# Substitutions in a minibinder directed at Imm1

The binder covers a stretch of β-sheet and adjoining loops on the immunity protein Imm1 from Microbacterium. The strands present hydrophobic side chains alongside arginines, whereas the loops are largely acidic.

Target sequence: MPFRTMTTLQTWVDDFRALGYDDAEILRVIPQDSEDGEDAGLIAARLRSVSTTFYVAPGSDHESTEWAVTFEPREDAAPLPAGRVMALSGELATLAALCSFLQARSEAFLAAARDGVG

Starting design, a helical minibinder of 69 residues: MSPGERAARRARLLAREAELRAKLAVYDRRQAEKGLTRDEVTLGFVDPEFRDYSSLRFNLKGTLARLAE

Co-folded model of the target and the binder:
């Protein structure tokens, strides 16, 4: 995926936060190993309401612009009181908004790449 | 891919796995020394000393998946 460089993803995350999603501590771009040493990244999310790590990444199809949230498996069950469940619902809505934002950016990126001088 | 290229790739993946496990063991020791057990909020996003923890965990999973292919 040509848009998965650390720099591009960091720019998109910064732009998303500038829209008013001002929780810098919840989202981090992290490096992903590449067999050929290419610059690649994904987004890790650590929600305040639950101690589970979430990864945000596009589908494996090289033309996919759909972004998905992966829930890391937990070692133990995590009961949440109702107030914490309410907080979680808001944080998940933010992750959904992030996925929609990244889809639009991915679509624009791929469209620009196809329109480039060949 | 030739048999020699497959063997070289596997050797690199095994070396990467060993490297990642060694780095994670350092973080596990630091976590125990600070009394920070099973609190991922502290390990990856709150404490700068543990900045790389999430990346190491993610990449270990990726390395293991490639070895299992």
């Amino acid at each position: 995926m040509p848009f998965r460089t650390m720099t591009t993803l960091q720019t998109w995350v910064d732009d998303f936060r500038a829209l008013g999603y001002d929780d810098a501590e919840i989202l981090r771009v992290i490096p992903q190993d590449s067999e050929d040493g290419e610059d690649a990244g994904l987004i890790a999310a650590r929600l305040r309401s639950v101690s589970t790590t979430f990864y945000v990444a596009p589908g494996s199809d090289h033309e996919s612009t759909e972004w998905a949230v992966t829930f890391e498996p937990r070692e133990d069950a995590a009961p949440l009181p109702a107030g914490r469940v309410m907080a979680l619902s808001g944080e998940l809505a933010t992750l959904a908004a992030l996925c929609s934002f990244l889809q639009a950016r991915s679509e624009a990126f791929l469209a620009a790449a196809r329109d480039g001088v060949g | 891919m030739s048999p020699g290229e497959r063997a070289a790739r596997r050797a690199r993946l095994l070396a990467r796995e060993a490297e990642l496990r060694a780095k994670l063991a350092v973080y596990d020791r630091r976590q125990a020394e600070k009394g920070l057990t099973r609190d991922e909020v502290t390990l990856g996003f709150v404490d700068p000393e543990f900045r790389d923890y999430s990346s190491l965990r993610f990449n270990l999973k990726g390395t293991l998946a490639r070895l299992a292919e």

Each mutant is compared with its parent, the best design so far. All structures and binding effects are computed and would need to be confirmed by experiment.

## Phe50 to Trp

Changing Phe50 to Trp is predicted to be strongly beneficial. In helix 3, phenylalanine makes no persistent contact, whereas tryptophan lies against target Arg28, Ala44, Ala45, Arg46 and Thr53. The larger indole plausibly fills the space above the small alanines. The binder also shifts, bringing its Arg38 and Asp39 against the target's Pro73–Glu75 loop, while its Gly44 and Phe45 leave target Arg28. This mutant becomes the parent.

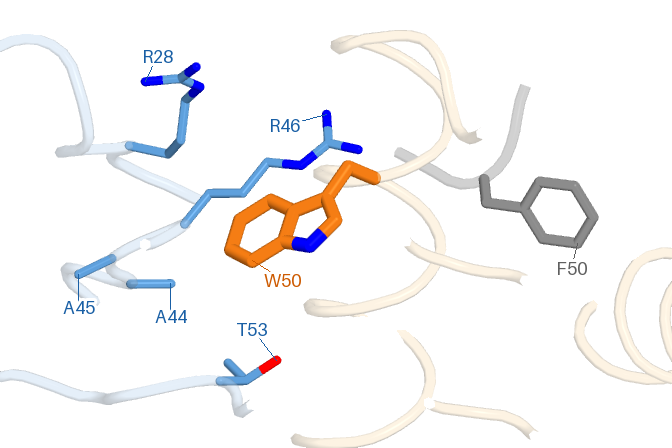
Phe50 to Trp near target Arg28, Ala44 and Arg46, with the old binder overlaid on the new pose (old side chain gray, new orange, target blue). Here and below, any dashes link polar atoms that lie close in one sampled model; some don't hold up in repeat predictions, and the text doesn't count them.

## Arg38 to Phe and Phe58 to Tyr

Together, Arg38 to Phe and Phe58 to Tyr are predicted to be neutral. Phe38 still touches target Glu75 but forfeits the hydrogen bonds to that loop. Tyr58 preserves contact with target Gln32, Leu42 and Tyr55, so its hydroxyl appears to add little. The parent is retained.

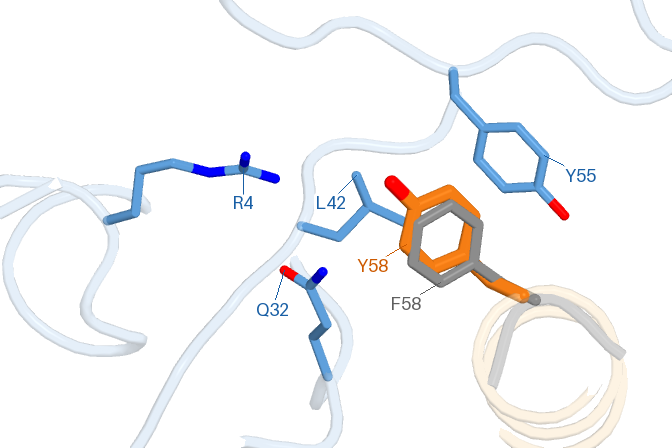
Phe58 to Tyr beside target Gln32, Leu42 and Tyr55.

## Phe58 to Val

The substitution of Phe58 to Val is computed to be neutral and is not kept. Valine reaches the same target residues, Gln32, Leu42 and Tyr55, suggesting that a smaller hydrophobic group suffices in this parent.

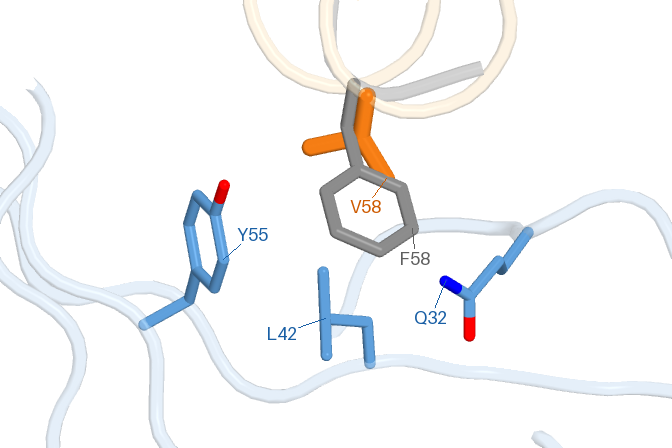
Phe58 to Val with target Gln32, Leu42 and Tyr55.

## Leu43 to Ile

For Leu43 to Ile, the predicted effect is neutral, leaving the parent unchanged. Leucine rests against target Ser51, which the β-branched isomer only grazes. Binder Arg38 loses its hydrogen bonds while binder Arg51 gains one to the backbone of target Val29, perhaps in compensation.

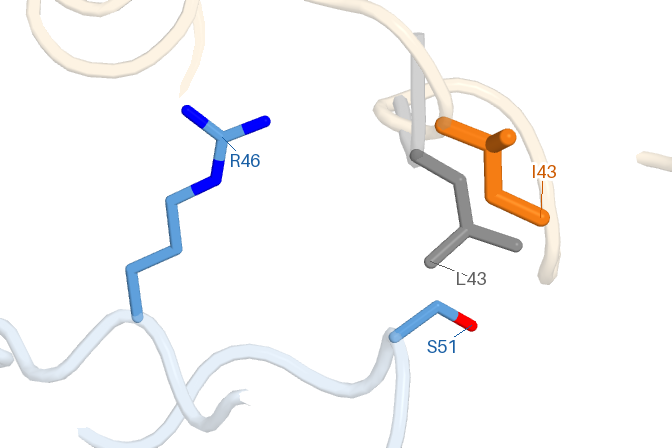
Leu43 to Ile near target Arg46 and Ser51.

## Val46 to Tyr and Trp50 to Asp

Combining Val46 to Tyr with Trp50 to Asp is computed to be highly unfavorable. Tyr46 gains packing against target Arg46, but Asp50 scarcely reaches that arginine and abandons the rest of the tryptophan's patch, and the binder shifts. Loss of the indole is the likely cause, although the pair does not isolate it.

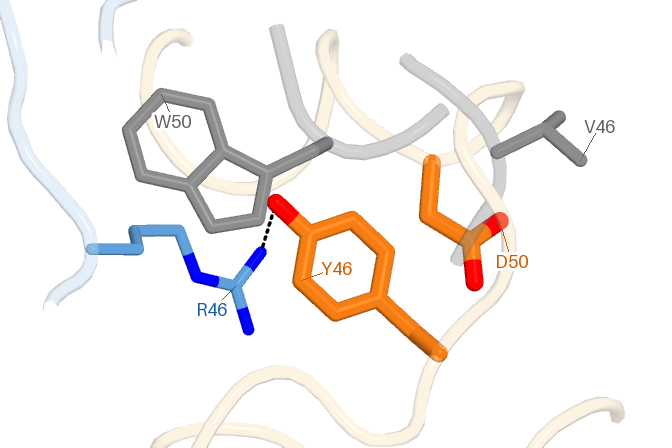
Val46 to Tyr and Trp50 to Asp at target Arg46, with the old binder overlaid on the new pose.

## Arg51 to Met and Asn59 to Met

Arg51 to Met with Asn59 to Met is predicted to be beneficial. Met51 keeps the packing against target Arg28 and Ile30 while removing a positive charge beside that arginine, presumably relieving repulsion. Met59 exchanges hydrogen bonds to the target backbone for packing along Pro31–Asp33. Binder Asp47 also gains a salt bridge to target Arg46. Neither substitution can be credited alone, and both pass into the new parent.

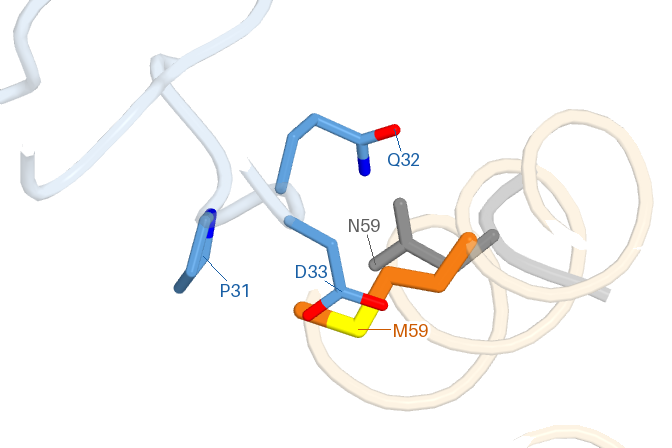
Asn59 to Met along target Pro31, Gln32 and Asp33.

## Thr42 to Tyr and Asp47 to His

A strongly deleterious effect is predicted for Thr42 to Tyr with Asp47 to His. Tyr42 adds packing against target Arg46 and Ser51. His47 hydrogen-bonds to target Arg28 but lacks the aspartate's salt bridges to both arginines, a loss that may outweigh the added packing.

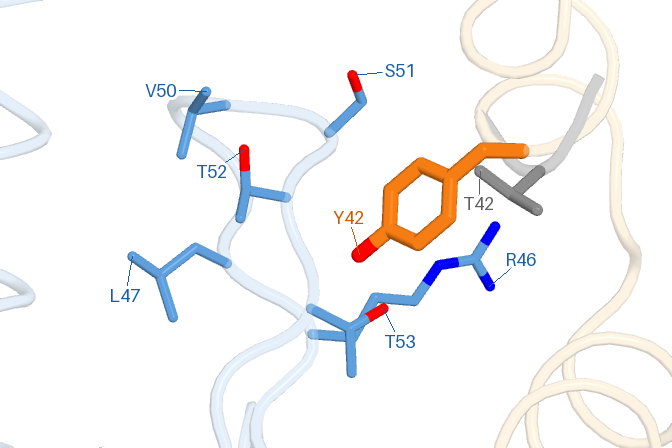
Thr42 to Tyr near target Arg46, Ser51 and Thr53.

## Phe58 to Val in the methionine-bearing parent

In this parent, Phe58 to Val is computed to be highly unfavorable. The ring now contacts target Ile30, Leu42, Thr53, Tyr55 and Glu72, and with valine the binder cannot be placed reliably. The same substitution was neutral earlier, which suggests that the ring matters more in its new surroundings.

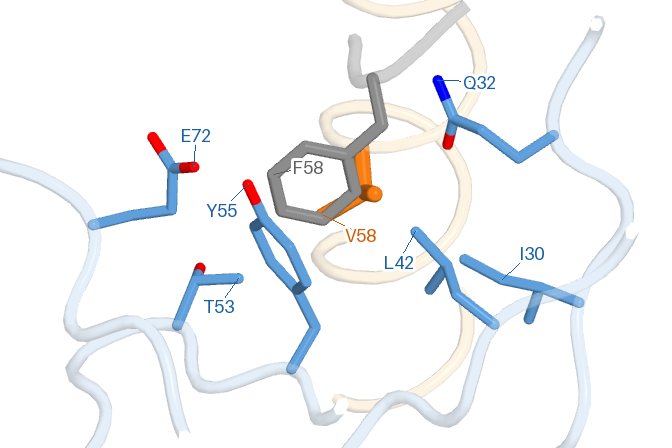
Phe58 to Val among target Ile30, Leu42, Thr53, Tyr55 and Glu72.

## Arg38 to Lys and Phe58 to Lys

The mutant carrying Arg38 to Lys and Phe58 to Lys is predicted to be severely deleterious. No dependable binding mode emerges. Lys58 would put a charge on a largely hydrophobic patch, and Lys38 may not reproduce the arginine's hydrogen bond to the backbone of target Pro73.

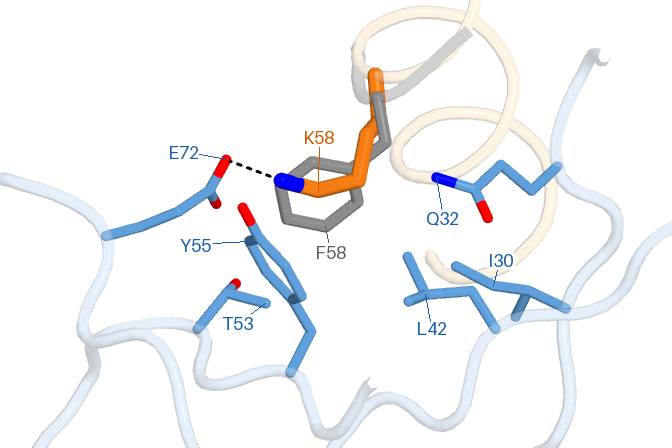
Phe58 to Lys facing target Ile30, Leu42 and Tyr55.

## Ser55 to Glu and Arg57 to Lys

Pairing Ser55 to Glu with Arg57 to Lys is computed to be very unfavorable, leaving the binder's position uncertain. Ser55 sits against target Ile30 and hydrogen-bonds to the backbone of target Pro31, where glutamate may be too large. Lys57 keeps its charge but might alter the salt bridge to target Glu72.

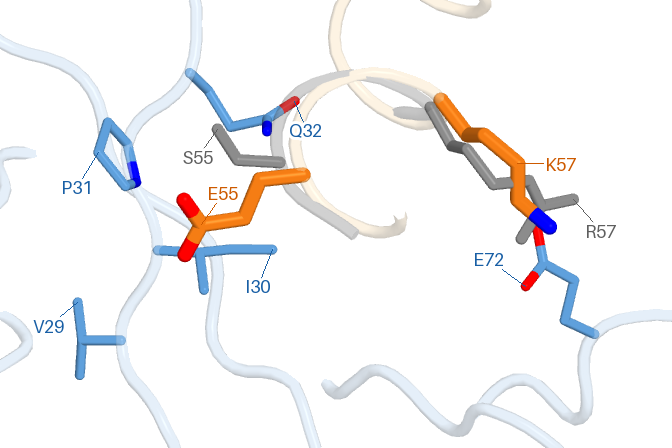
Ser55 to Glu and Arg57 to Lys, overlaid on the parent's pose, near target Ile30, Pro31 and Glu72.

## Asp39 to Asn and Phe45 to Ile

Asp39 to Asn and Phe45 to Ile are jointly predicted to be strongly deleterious, and yield no reliable complex. Neutralizing Asp39 would remove its salt bridge to target Arg74. Phe45 bonds to target Arg46 through its own backbone, so the contacts do not explain any cost of isoleucine.

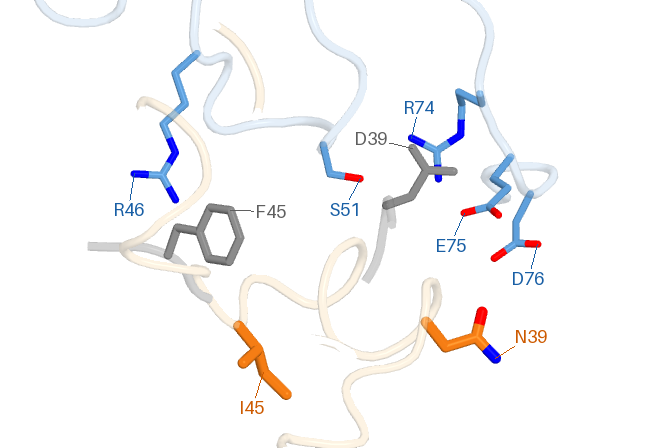
Asp39 to Asn and Phe45 to Ile, overlaid on the parent's pose, near target Arg46, Ser51 and Arg74.

## Arg16 to Tyr and Phe58 to Leu

The computed effect of Arg16 to Tyr with Phe58 to Leu is highly unfavorable, and the docking is unresolved. Tyrosine cannot replace the salt bridge to target Asp33, and leucine probably covers less of the patch around target Leu42. Either could be responsible.

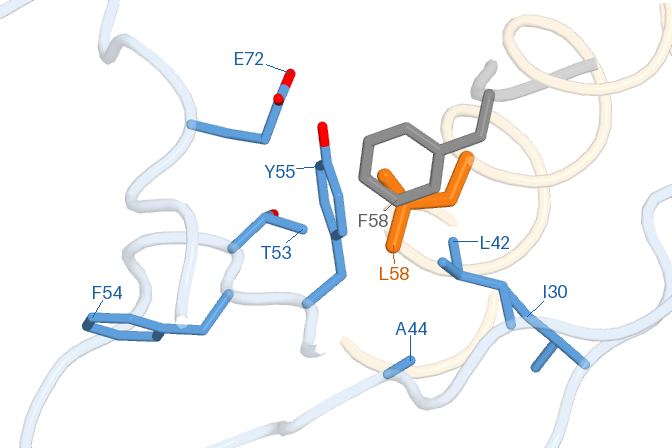
Phe58 to Leu over target Ile30, Leu42 and Tyr55.

## Trp50 to Tyr

Changing Trp50 to Tyr is predicted to be strongly deleterious. Tyrosine retains contact with target Arg46 but loses target Arg28, Ala44, Ala45 and Thr53. Aromatic character alone thus seems insufficient: neither tyrosine nor the original phenylalanine spans the site as the fused rings do.

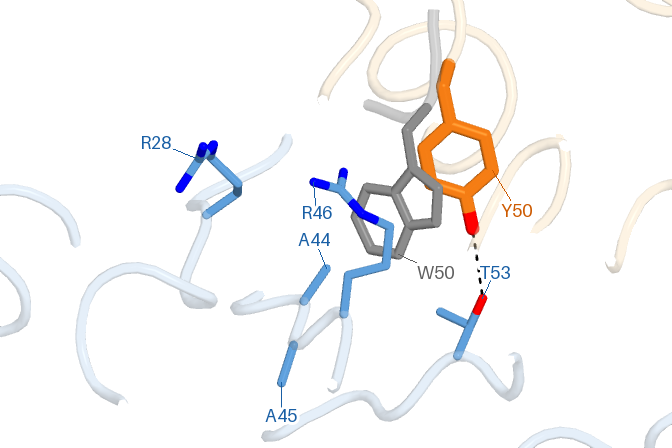
Trp50 to Tyr with target Arg28, Ala44, Ala45, Arg46 and Thr53.

## Thr37 to Tyr and Met51 to Tyr

Introducing Thr37 to Tyr and Met51 to Tyr is computed to be very unfavorable. Tyr51 keeps the methionine's contacts and adds target Ala44 and a hydrogen bond to the backbone of target Ile26. Tyr37, however, loses the threonine's hydrogen bond to target Asp76, and binder Arg38 loses its bonds to the same loop. Loosening this edge may dominate.

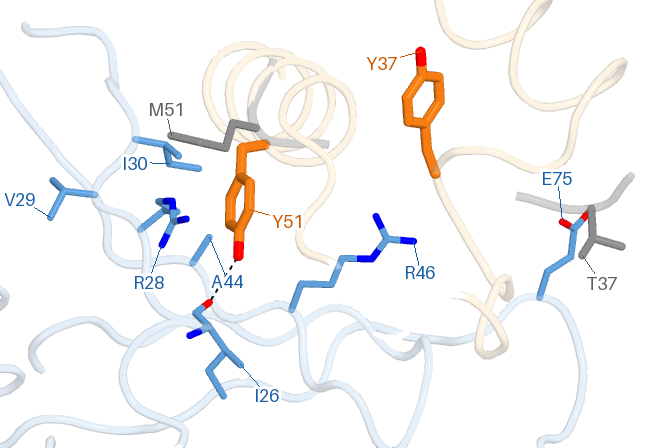
Thr37 to Tyr and Met51 to Tyr with target Ile26, Arg28, Ile30 and Glu75.

## Leu13 to Arg and Asp47 to Pro

Leu13 to Arg plus Asp47 to Pro is predicted to be severely deleterious, with no trustworthy placement. Leu13 has no lasting target contact, so any effect there may be indirect. Proline would eliminate the salt bridges to target Arg28 and Arg46.

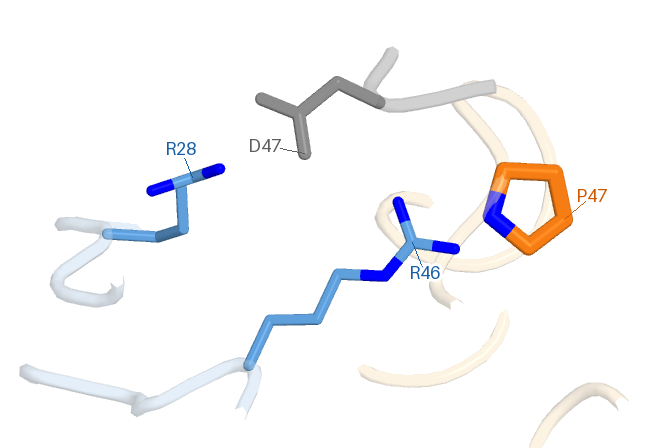
Asp47 to Pro in the double mutant, overlaid on the parent's pose, near target Arg28 and Arg46.

## Asp47 to Pro

Alone, Asp47 to Pro is also computed to be highly unfavorable and gives no well-defined complex, so the damage does not require Arg13. Proline may disturb the backbone, but loss of the negative charge would account for the histidine mutant as well.

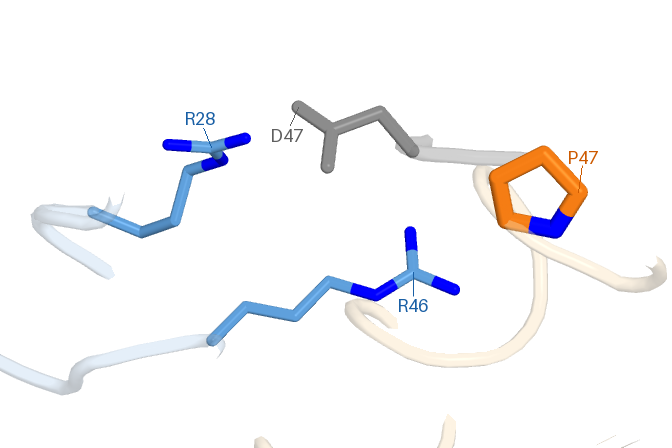
Asp47 to Pro alone, overlaid on the parent's pose, near target Arg28 and Arg46.

## Arg66 to Phe

The prediction for Arg66 to Phe is strongly deleterious. Arginine lies against target Glu35 and forms a salt bridge with it. A phenyl ring offers that carboxylate no counter-charge, which may explain why the binder no longer docks convincingly.

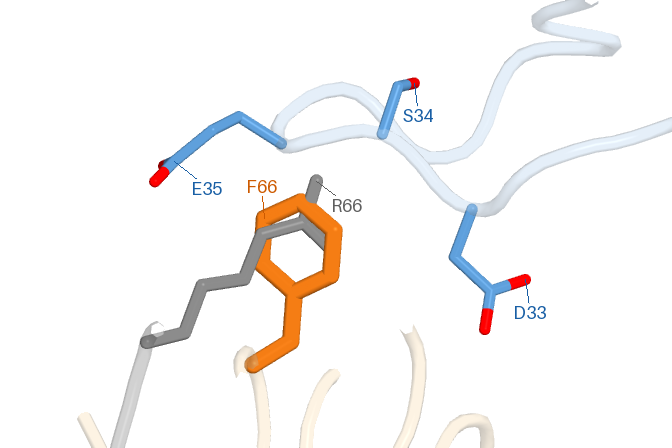
Arg66 to Phe beside target Asp33, Ser34 and Glu35.

## Arg16 to Glu

The charge reversal of Arg16 to Glu is computed to be very unfavorable, and the bound arrangement is uncertain. The salt bridge from helix 1 to target Asp33 presumably gives way to repulsion.

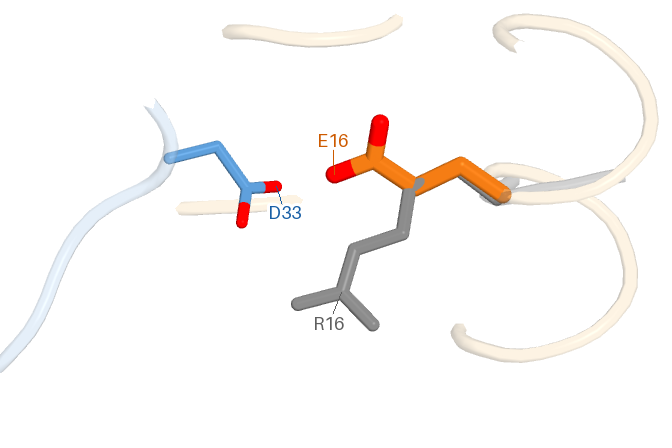
Arg16 to Glu, overlaid on the parent's pose, near target Asp33.

## What Imm1 asks of a binder

The best design carries Phe50 to Trp, Arg51 to Met and Asn59 to Met, and is computed to be far more favorable than the start.

Final sequence: MSPGERAARRARLLAREAELRAKLAVYDRRQAEKGLTRDEVTLGFVDPEWMDYSSLRFMLKGTLARLAE

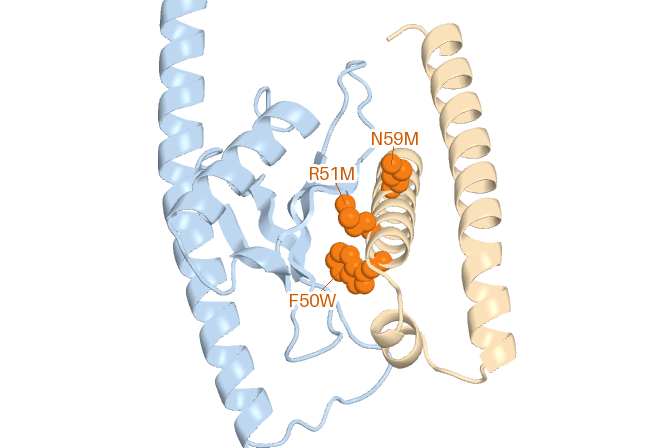
The final complex, with the target pale blue, the binder pale orange and the substituted side chains as orange spheres.

The predictions favor a hydrophobic center on binder helix 3: tryptophan at position 50 over target Ala44 and Ala45, and, once Met51 and Met59 are present, phenylalanine at 58 against target Ile30, Leu42 and Tyr55. A small polar residue appears to suit binder position 55.

Around this center, they favor complementary charges. Binder Asp47 pairs with target Arg28 and Arg46, while binder Arg16 and Arg66 meet target Asp33 and Glu35. Binder Thr37 and Asp39 probably secure the target's Arg74–Asp76 loop, although their evidence, like that for Ser55, comes only from double mutants. The predictions disfavor shrinking the aromatic anchors in the final design, removing or reversing these charges, and adding bulk at the expense of established polar contacts.